# Tuning a minibinder against ribosomal protein mL53

The starting design is an 83-residue minibinder that lays its second and third helices against the large ribosomal subunit protein mL53 from Chromadorea. Everything said here about binding comes from computed structures, with nothing measured.

Target sequence: MCKMWERIRFGVRWRTAERTALAVRGVDLKNVKSIQFSFDPFYHDCRSLRTFWFLISSPYVQRTNPLMKVDCDVRNDRQPPYFCANLNDGKKLLFRTSGMHVMDLLMTFNRLLGNPEFGKSGIRPLPKID

Starting binder: GKIIAYIRALRAFFRRRLRNSDDGDDDEIEEAENFFQFLLLLARNGNEEKILQVLEMLADKYDDKELKQAIYSVIRLIRKEQQ

Predicted complex (target, then binder):
């Protein structure tokens, strides 16, 4: 992957943590009634789900819906993780998080909820390579 | 007695043990930090029984006697807070 060339063409590249923080700024939980996490803590591919949960628990995100309920189903079955977001309109969104980086998860979550995929200050597409 | 404080103490114990490893695998340290963030989230939500369940699973994962005893000490402390 040509990460060095992306930095040069874009001018200023955000570090991974900075890009994640910008994606978190786009999160708005106003239309989410509840989120139910289900995972085996010792399944090998749970880091993105746990990181997602941590990020949405921040004060910035919680202020968008302080009444949103969060629940966790701790499994011991060595099966892949997922979470379900129950929306106020009755829709249910299922996220199977295996194989997803937390950044991709945040962007997809925001897109499906109609939020910006990044916060306003971080919305800059990468230059296309011709 | 705060359950959060007990979990933080256990996290510090794990961090010290991982840092004292000769290889110092940064990914293992990051995974451990992520795992303890999960336990702290459970504590913030008042999910004490799930914390106990996860800690027993954690103790079963390792053969290290010192590590197991640290985990069981935290389990006992949390159960005392429930009384």
């Amino acid at each position: 992957m040509c990460k060095m060339w992306e930095r040069i063409r874009f001018g200023v590249r955000w570090r991974t943590a900075e890009r994640t923080a910008l994606a978190v700024r786009g999160v708005d939980l106003k239309n989410v009634k509840s989120i139910q996490f289900s995972f085996d803590p010792f399944y090998h591919d749970c880091r993105s789900l746990r990181t997602f949960w941590f990020l949405i628990s921040s004060p910035y995100v919680q202020r968008t819906n302080p009444l949103m309920k969060v629940d966790c189903d701790v499994r011991n079955d060595r099966q892949p993780p997922y979470f379900c977001a129950n929306l106020n309109d009755g829709k249910k969104l299922l996220f199977r998080t295996s194989g997803m980086h937390v950044m991709d998860l945040l962007m997809t979550f925001n897109r499906l909820l109609g939020n910006p995929e990044f916060g306003k200050s971080g919305i800059r597409p990468l230059p296309k390579i011709d | 007695g705060k359950i959060i404080a007990y979990i933080r103490a256990l996290r510090a114990f794990f961090r010290r043990r991982l840092r004292n490893s000769d290889d110092g695998d940064d990914d293992e340290i990051e995974e451990a930090e992520n795992f303890f963030q999960f336990l702290l989230l459970l504590a913030r939500n008042g999910n004490e029984e799930k914390i106990l369940q996860v800690l027993e699973m954690l103790a079963d994962k390792y053969d290290d006697k010192e590590l197991k005893q640290a985990i069981y000490s935290v389990i006992r402390l949390i159960r005392k807070e429930q009384q």

Binder helix 2 runs along the target helix bearing Arg50, Trp53 and Phe54, with acidic residues at one end pairing with the target's Arg47 and Arg50. Helix 3 covers the target's loop residues Pro41 and Phe42 and strand residue Val74. Each trial mutates the parent sequence, the best design so far.

## Trial 1: L41W and Q53M

The binder's Leu41, in helix 2, rests on the target's Trp53 and Phe54, while Gln53, in helix 3, touches Val74. All told, the variant is predicted to bind far more weakly, and the parent stays. No reliable pose emerges. Tryptophan may be too bulky here, but either mutation could be responsible.

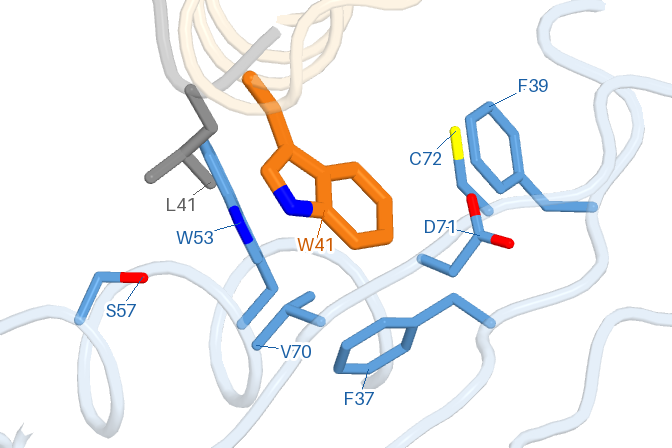
L41W near the target's Phe39, Trp53 and Ser57, with the old side chain gray, the new one orange and target residues blue. These views use one predicted model apiece and draw its polar contacts as dashes; a bond that most other predictions lack is treated as absent in the text.

## Trial 2: F35Y, M57K and L58Q

Binder residues Phe35, Met57 and Leu58 surround the target's Phe42, and Met57 also reaches Asn76. The change seems to hurt predicted binding and is dropped. Tyr35 keeps Phe42 and adds Pro41, but Lys57 only grazes the target, Gln58 lets go, and the salt bridges to Arg47 disappear. Polar side chains probably make a poor cover for Phe42.

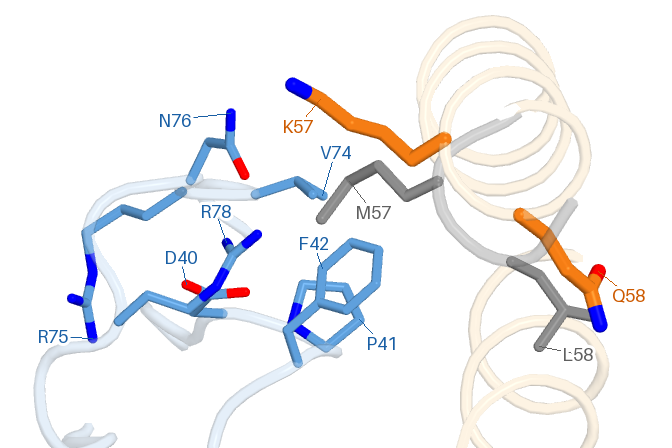
M57K and L58Q beside the target's Pro41, Phe42 and Asn76.

## Trial 3: D27Q and V54K

The binder's Asp27 forms a salt bridge and a backbone hydrogen bond with the target's Arg47; Val54 sits against Pro41 and Val74. Predicted binding falls far behind the parent's, so neither mutation is kept. The complex has no dependable pose. Burying a charged lysine between nonpolar residues is a plausible cause, though it is not tested alone.

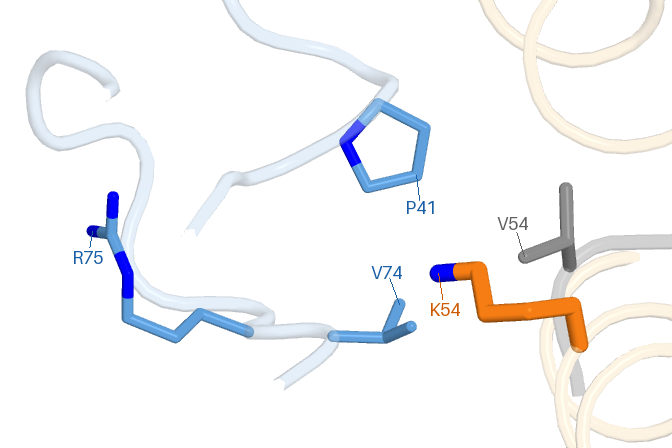
V54K with the target's Pro41, Val74 and Arg75.

## Trial 4: F38Y and L41I

Phe38, in the middle of binder helix 2, contacts the target's Phe39, Pro41, Arg50 and Trp53, while Leu41 lies on Trp53 and Phe54. Set against the parent, the variant's predicted binding is far superior, and it becomes the parent sequence.

Tyr38 gives up Trp53 but adds Cys46 and Leu49, and Ile41 lies on Arg50 and Trp53. Tyrosine may fill this pocket more completely, although the two mutations share the credit. The Arg47 salt bridges are lost, so they appear dispensable.

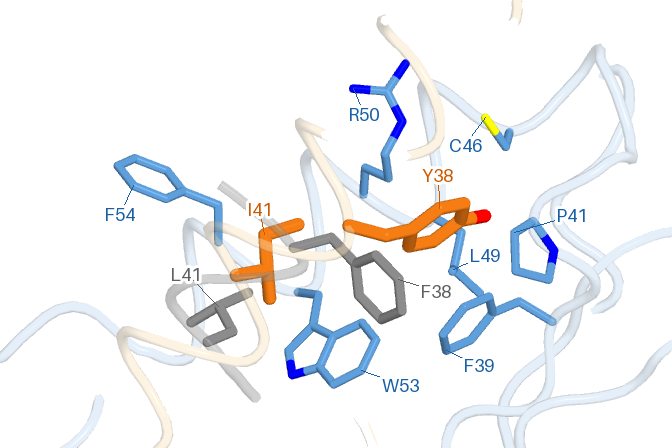
F38Y and L41I among the target's Phe39, Pro41, Cys46, Leu49, Arg50 and Trp53.

## Trial 5: E31Y and Y38I

The binder's Glu31 now only brushes the target's Phe42, and Tyr38 fills its pocket. All told, the variant is expected to bind much more weakly and is discarded. Tyr31 makes no better contact, while Ile38 loses Cys46 and Leu49. A short, branched side chain probably cannot reach that far.

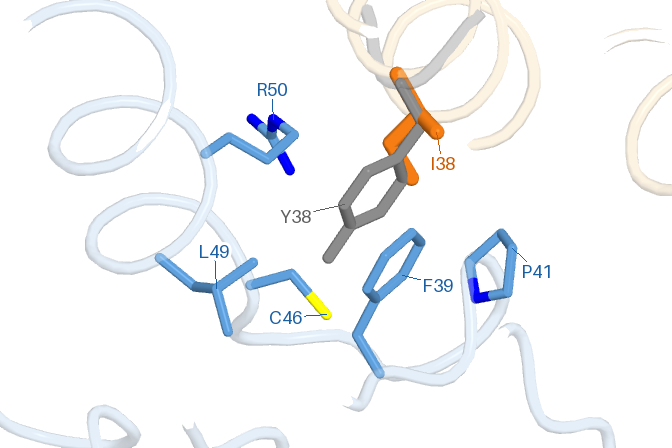
Y38I with the target's Phe39, Pro41, Cys46, Leu49 and Arg50.

## Trial 6: Y38I and L42M

The same Tyr38 replacement is paired with a mutation of the binder's Leu42, which touches the target's Trp53. The change seems to hurt modelled binding badly, and the parent stands. Met42 retains Trp53, whereas Ile38 again misses Cys46 and Leu49, making it the likelier culprit.

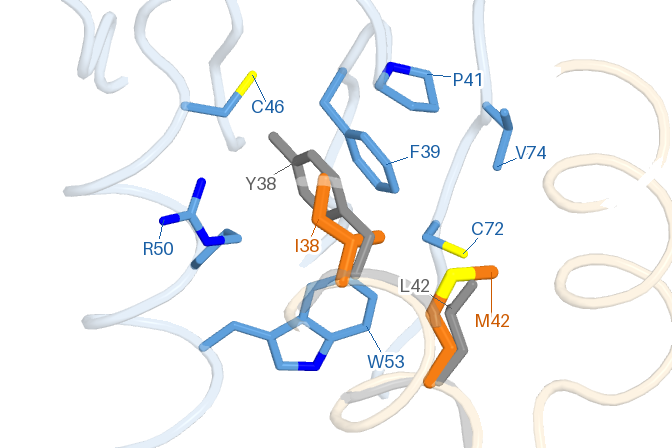
Y38I and L42M near the target's Phe39, Cys46, Arg50 and Trp53.

## Trial 7: E31V, Y38H and N45K

Along binder helix 2, Glu31 skims the target's Phe42, Tyr38 occupies the pocket and Asn45 hydrogen-bonds to Ser57. Computed binding trails the parent's by a wide margin, and nothing carries forward. Val31 and Lys45 make no lasting contact, and His38 holds only Phe39 and Arg50. A smaller, more polar ring appears a poor substitute, though the lost hydrogen bond may also matter.

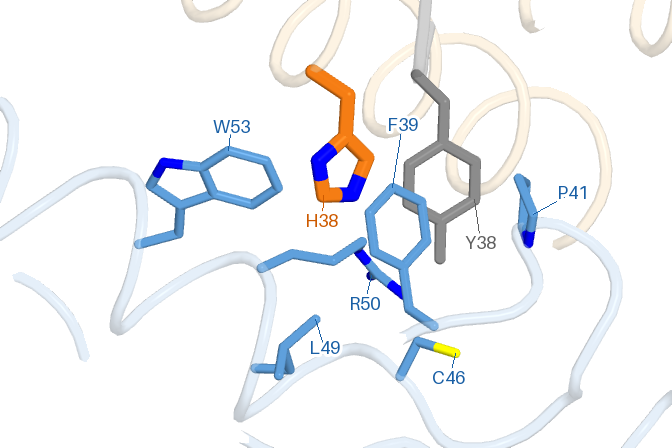
Y38H with the target's Phe39, Pro41, Cys46 and Arg50.

## Trial 8: K61E

Lys61, in binder helix 3, leans on the target's Phe42. Against the parent, the variant's predicted binding is inferior, so lysine stays. Glu61 still touches Phe42, and the contacts do not explain the decline.

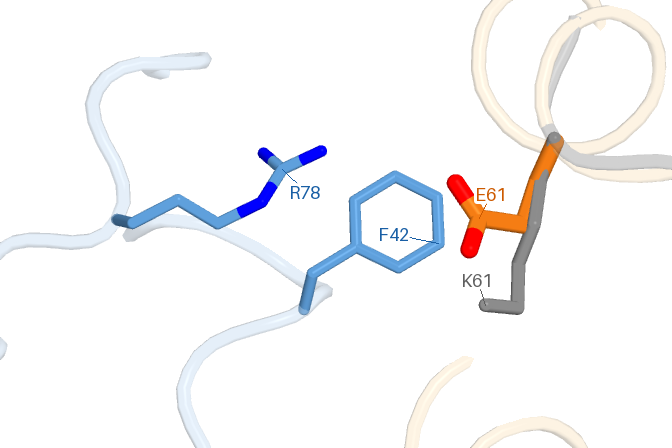
K61E beside the target's Phe42 and Arg78.

## Trial 9: E31L

The binder's Glu31 makes only glancing contact with the target's Phe42. All told, the E31L variant is predicted to bind more strongly, and it becomes the parent. Leu31 settles against the ring, and here the credit belongs to one mutation. Leucine probably offers a nonpolar surface with the right reach and shape, since neither tyrosine nor valine made that contact.

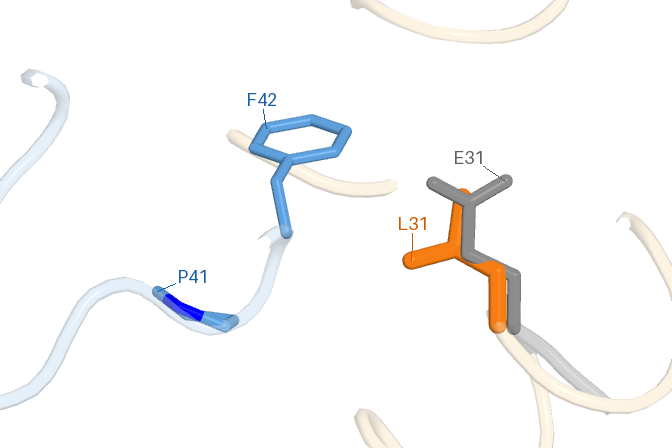
E31L next to the target's Pro41 and Phe42.

## Trial 10: F35A, I41L and N47L

The binder's Phe35 touches the target's Pro41 and Phe42, Ile41 touches Arg50 and Trp53, and loop residue Asn47 just reaches Cys72. The change seems to help predicted binding, and all three mutations carry forward.

Ala35 largely withdraws, while the binder's Leu58 now meets Phe42. Leu41 adds Phe54, and Leu47 lightly brushes Trp53 and the strand from Val70 to Cys72. Removing a large ring may let its neighbors settle, but no single contribution is isolated.

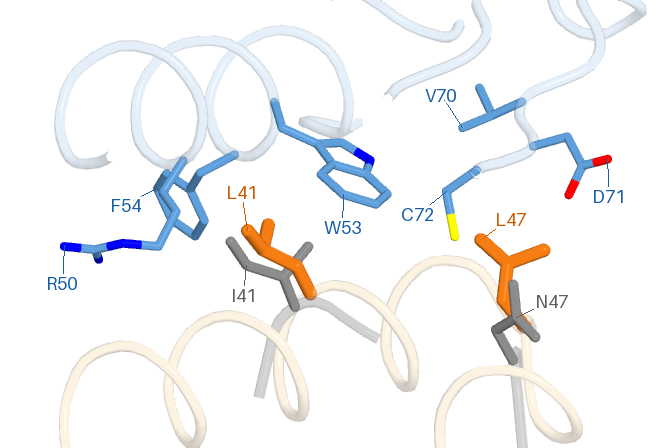
I41L and N47L with the target's Arg50, Trp53, Phe54 and Cys72.

## Trial 11: L41Q

The binder's Leu41 spans the target's Arg50, Trp53 and Phe54. Predicted binding resembles the parent's, and leucine is retained. Gln41 keeps Trp53 and hydrogen-bonds to Ser57, while the binder's Asn45 switches its hydrogen bond from Ser57 to Trp53. Polar contacts may compensate for the lost packing.

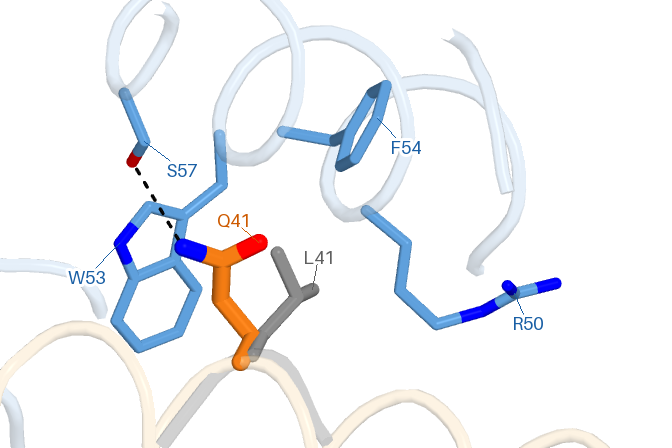
L41Q near the target's Trp53, Phe54 and Ser57.

## Trial 12: Y38A and M57A

The binder's Tyr38 fills the pocket, and Met57 covers the target's Pro41, Phe42 and Asn76. Compared with the parent, the variant is inferior in modelled binding and is set aside. Ala38 retains only Phe39 and Pro41, and Ala57 only Phe42. Both truncations probably leave gaps.

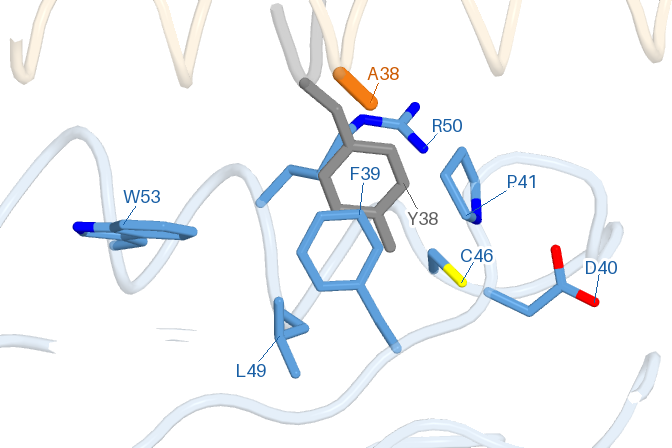
Y38A with the target's Phe39, Pro41, Cys46, Leu49 and Arg50.

## Trial 13: R44P and Q53I

The binder's Arg44 lies on the target's Phe54 and Ser57; Gln53 touches Val74 and hydrogen-bonds to its backbone. All told, the variant is predicted to bind about the same, so the parent stays. Pro44 leaves the interface, Ile53 keeps only the packing, and the binder's Lys50 gains a salt bridge to Asp71. The lost contacts seem minor or compensated.

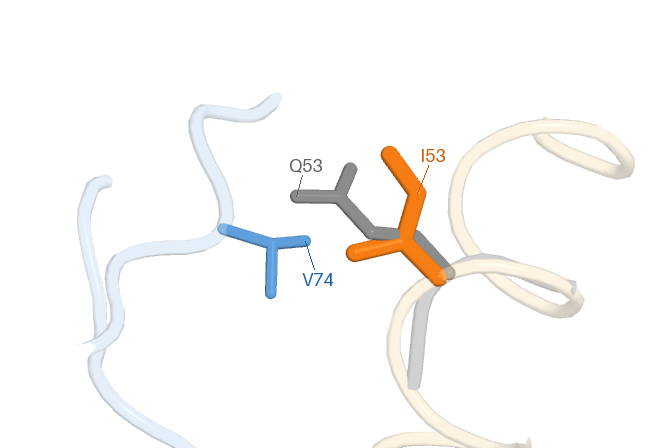
Q53I against the target's Val74.

## Trial 14: N34R, Y38W and Q53W

The binder's Asn34 touches the target's Cys46 and hydrogen-bonds to Arg50, Tyr38 sits in the pocket, and Gln53 holds Val74. The change seems to hurt computed binding and is rejected.

Trp38 keeps all of tyrosine's partners, adding the target's Trp53 and a hydrogen bond to the Pro41 backbone. Arg34 turns toward Phe42 and His44, and the binder's new Trp53 rests on Val74. The hydrogen bonds lost at positions 34 and 53 may be the cost, so tryptophan at 38 remains an open question.

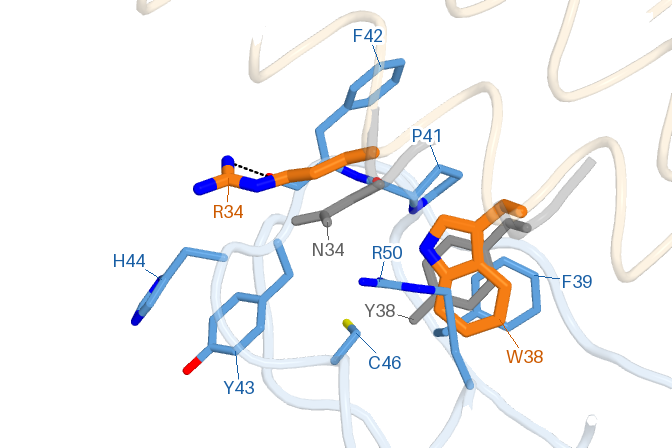
Y38W and N34R near the target's Pro41, Phe42, His44, Cys46 and Arg50.

## Trial 15: L31Q, Y38I and M57S

The binder's Leu31 touches the target's Phe42 and His44, Tyr38 reaches Cys46 and Leu49, and Met57 spans Pro41, Phe42 and Asn76. Predicted binding trails that of the parent, which is retained. Gln31 hardly meets Phe42, Ile38 again falls short, and Ser57 keeps only Phe42. The thinner packing at all three sites probably contributes.

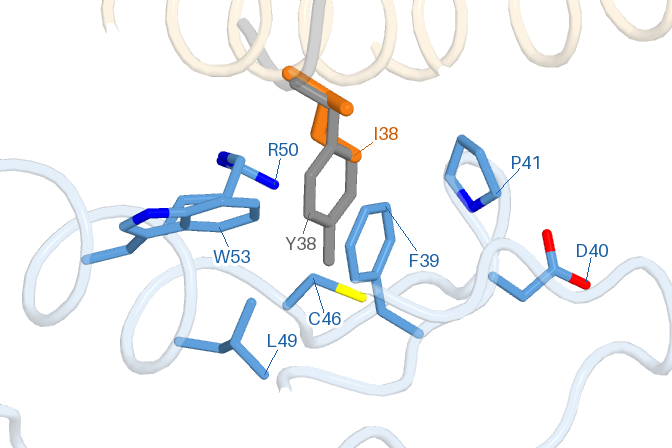
Y38I among the target's Phe39, Pro41, Cys46, Leu49 and Arg50.

## Trial 16: N34Y and L47N

The binder's Asn34 engages the target's Cys46 and Arg50, while Leu47 skims Trp53 and the nearby strand. Set against the parent, predicted binding is far inferior, and both mutations are dropped. Tyr34 swings toward Tyr43 and His44, and Asn47 loses touch. As with arginine, a large residue at 34 abandons Arg50, although the reversion at 47 could also matter.

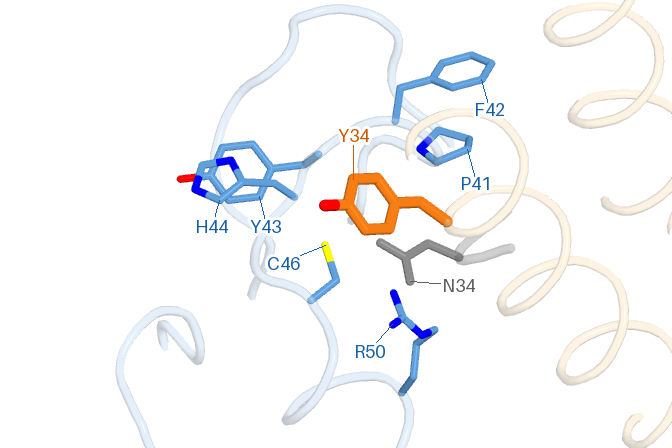
N34Y with the target's Tyr43, His44, Cys46 and Arg50.

## Trial 17: K61H

The binder's Lys61 still leans on the target's Phe42. All told, the K61H variant is expected to bind no differently, and the parent stays. His61 preserves the contact. Taken with K61E, this suggests that a positive charge is optional but a negative one unwelcome.

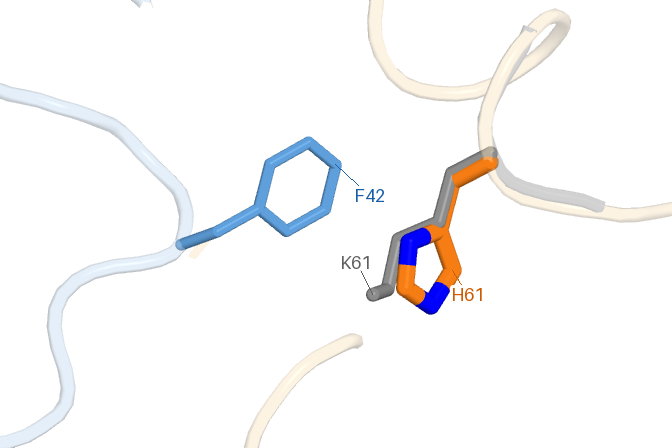
K61H beside the target's Phe42.

## Trial 18: Q37M, L41I and K50N

The binder's Gln37 touches the target's Arg50, Leu41 spans Arg50, Trp53 and Phe54, and Lys50 contacts Val74 and hydrogen-bonds to the Cys72 backbone. The change seems to do little to predicted binding and is not adopted. All three replacements keep their packing partners, though the backbone hydrogen bonds to Cys72 and Val74 vanish. Packing may matter more along this strand.

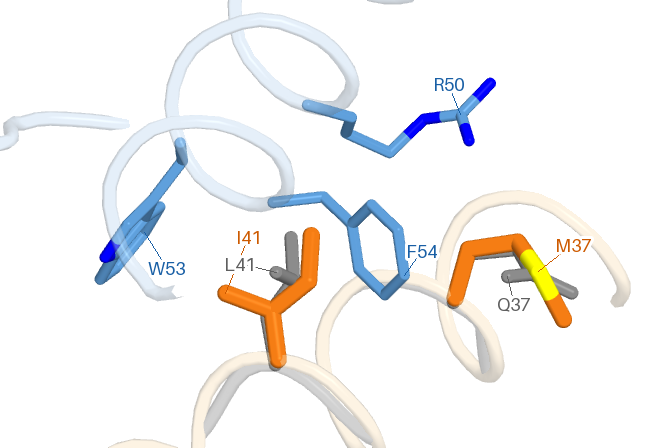
L41I and Q37M against the target's Arg50, Trp53 and Phe54.

## The final design

The best design comes from trial 10 and differs from the start by E31L, F35A, F38Y and N47L. It is predicted to bind far better than the starting design, with a confidently modelled interface.

Final binder: GKIIAYIRALRAFFRRRLRNSDDGDDDEIELAENAFQYLLLLARNGLEEKILQVLEMLADKYDDKELKQAIYSVIRLIRKEQQ

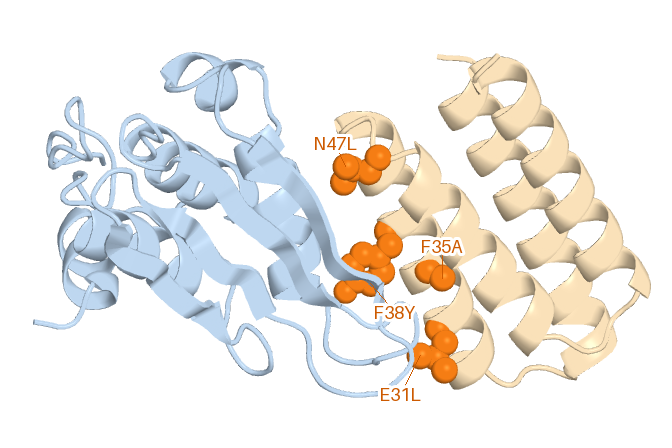
The final complex, with the target pale blue, the binder pale orange and the side chains that differ from the start as orange spheres.

## What mL53 wants from a binder

The predictions favor tyrosine at binder position 38, reaching into the pocket formed by the target's Phe39, Pro41, Cys46, Leu49 and Arg50. Every variant with a smaller replacement for that tyrosine fares worse, although each carries other mutations.

They also favor nonpolar cover for the target's Pro41 and Phe42, supplied by the binder's Leu31, Val54, Met57 and Leu58, with alanine sufficient at 35. A compact asparagine at 34 preserves the hydrogen bond to the target's Arg50. Position 41 accepts leucine, isoleucine or glutamine against the target's Trp53, and 61 accepts lysine or histidine. Binder positions 37, 44, 50 and 53 appear forgiving, and salt bridges to the target's Arg47 seem unnecessary.

The models argue against glutamate at 61 and, less certainly because mutations came together, against bulky residues at 34, tryptophan at 41, lysine at 54, and short or polar side chains at 57 and 58.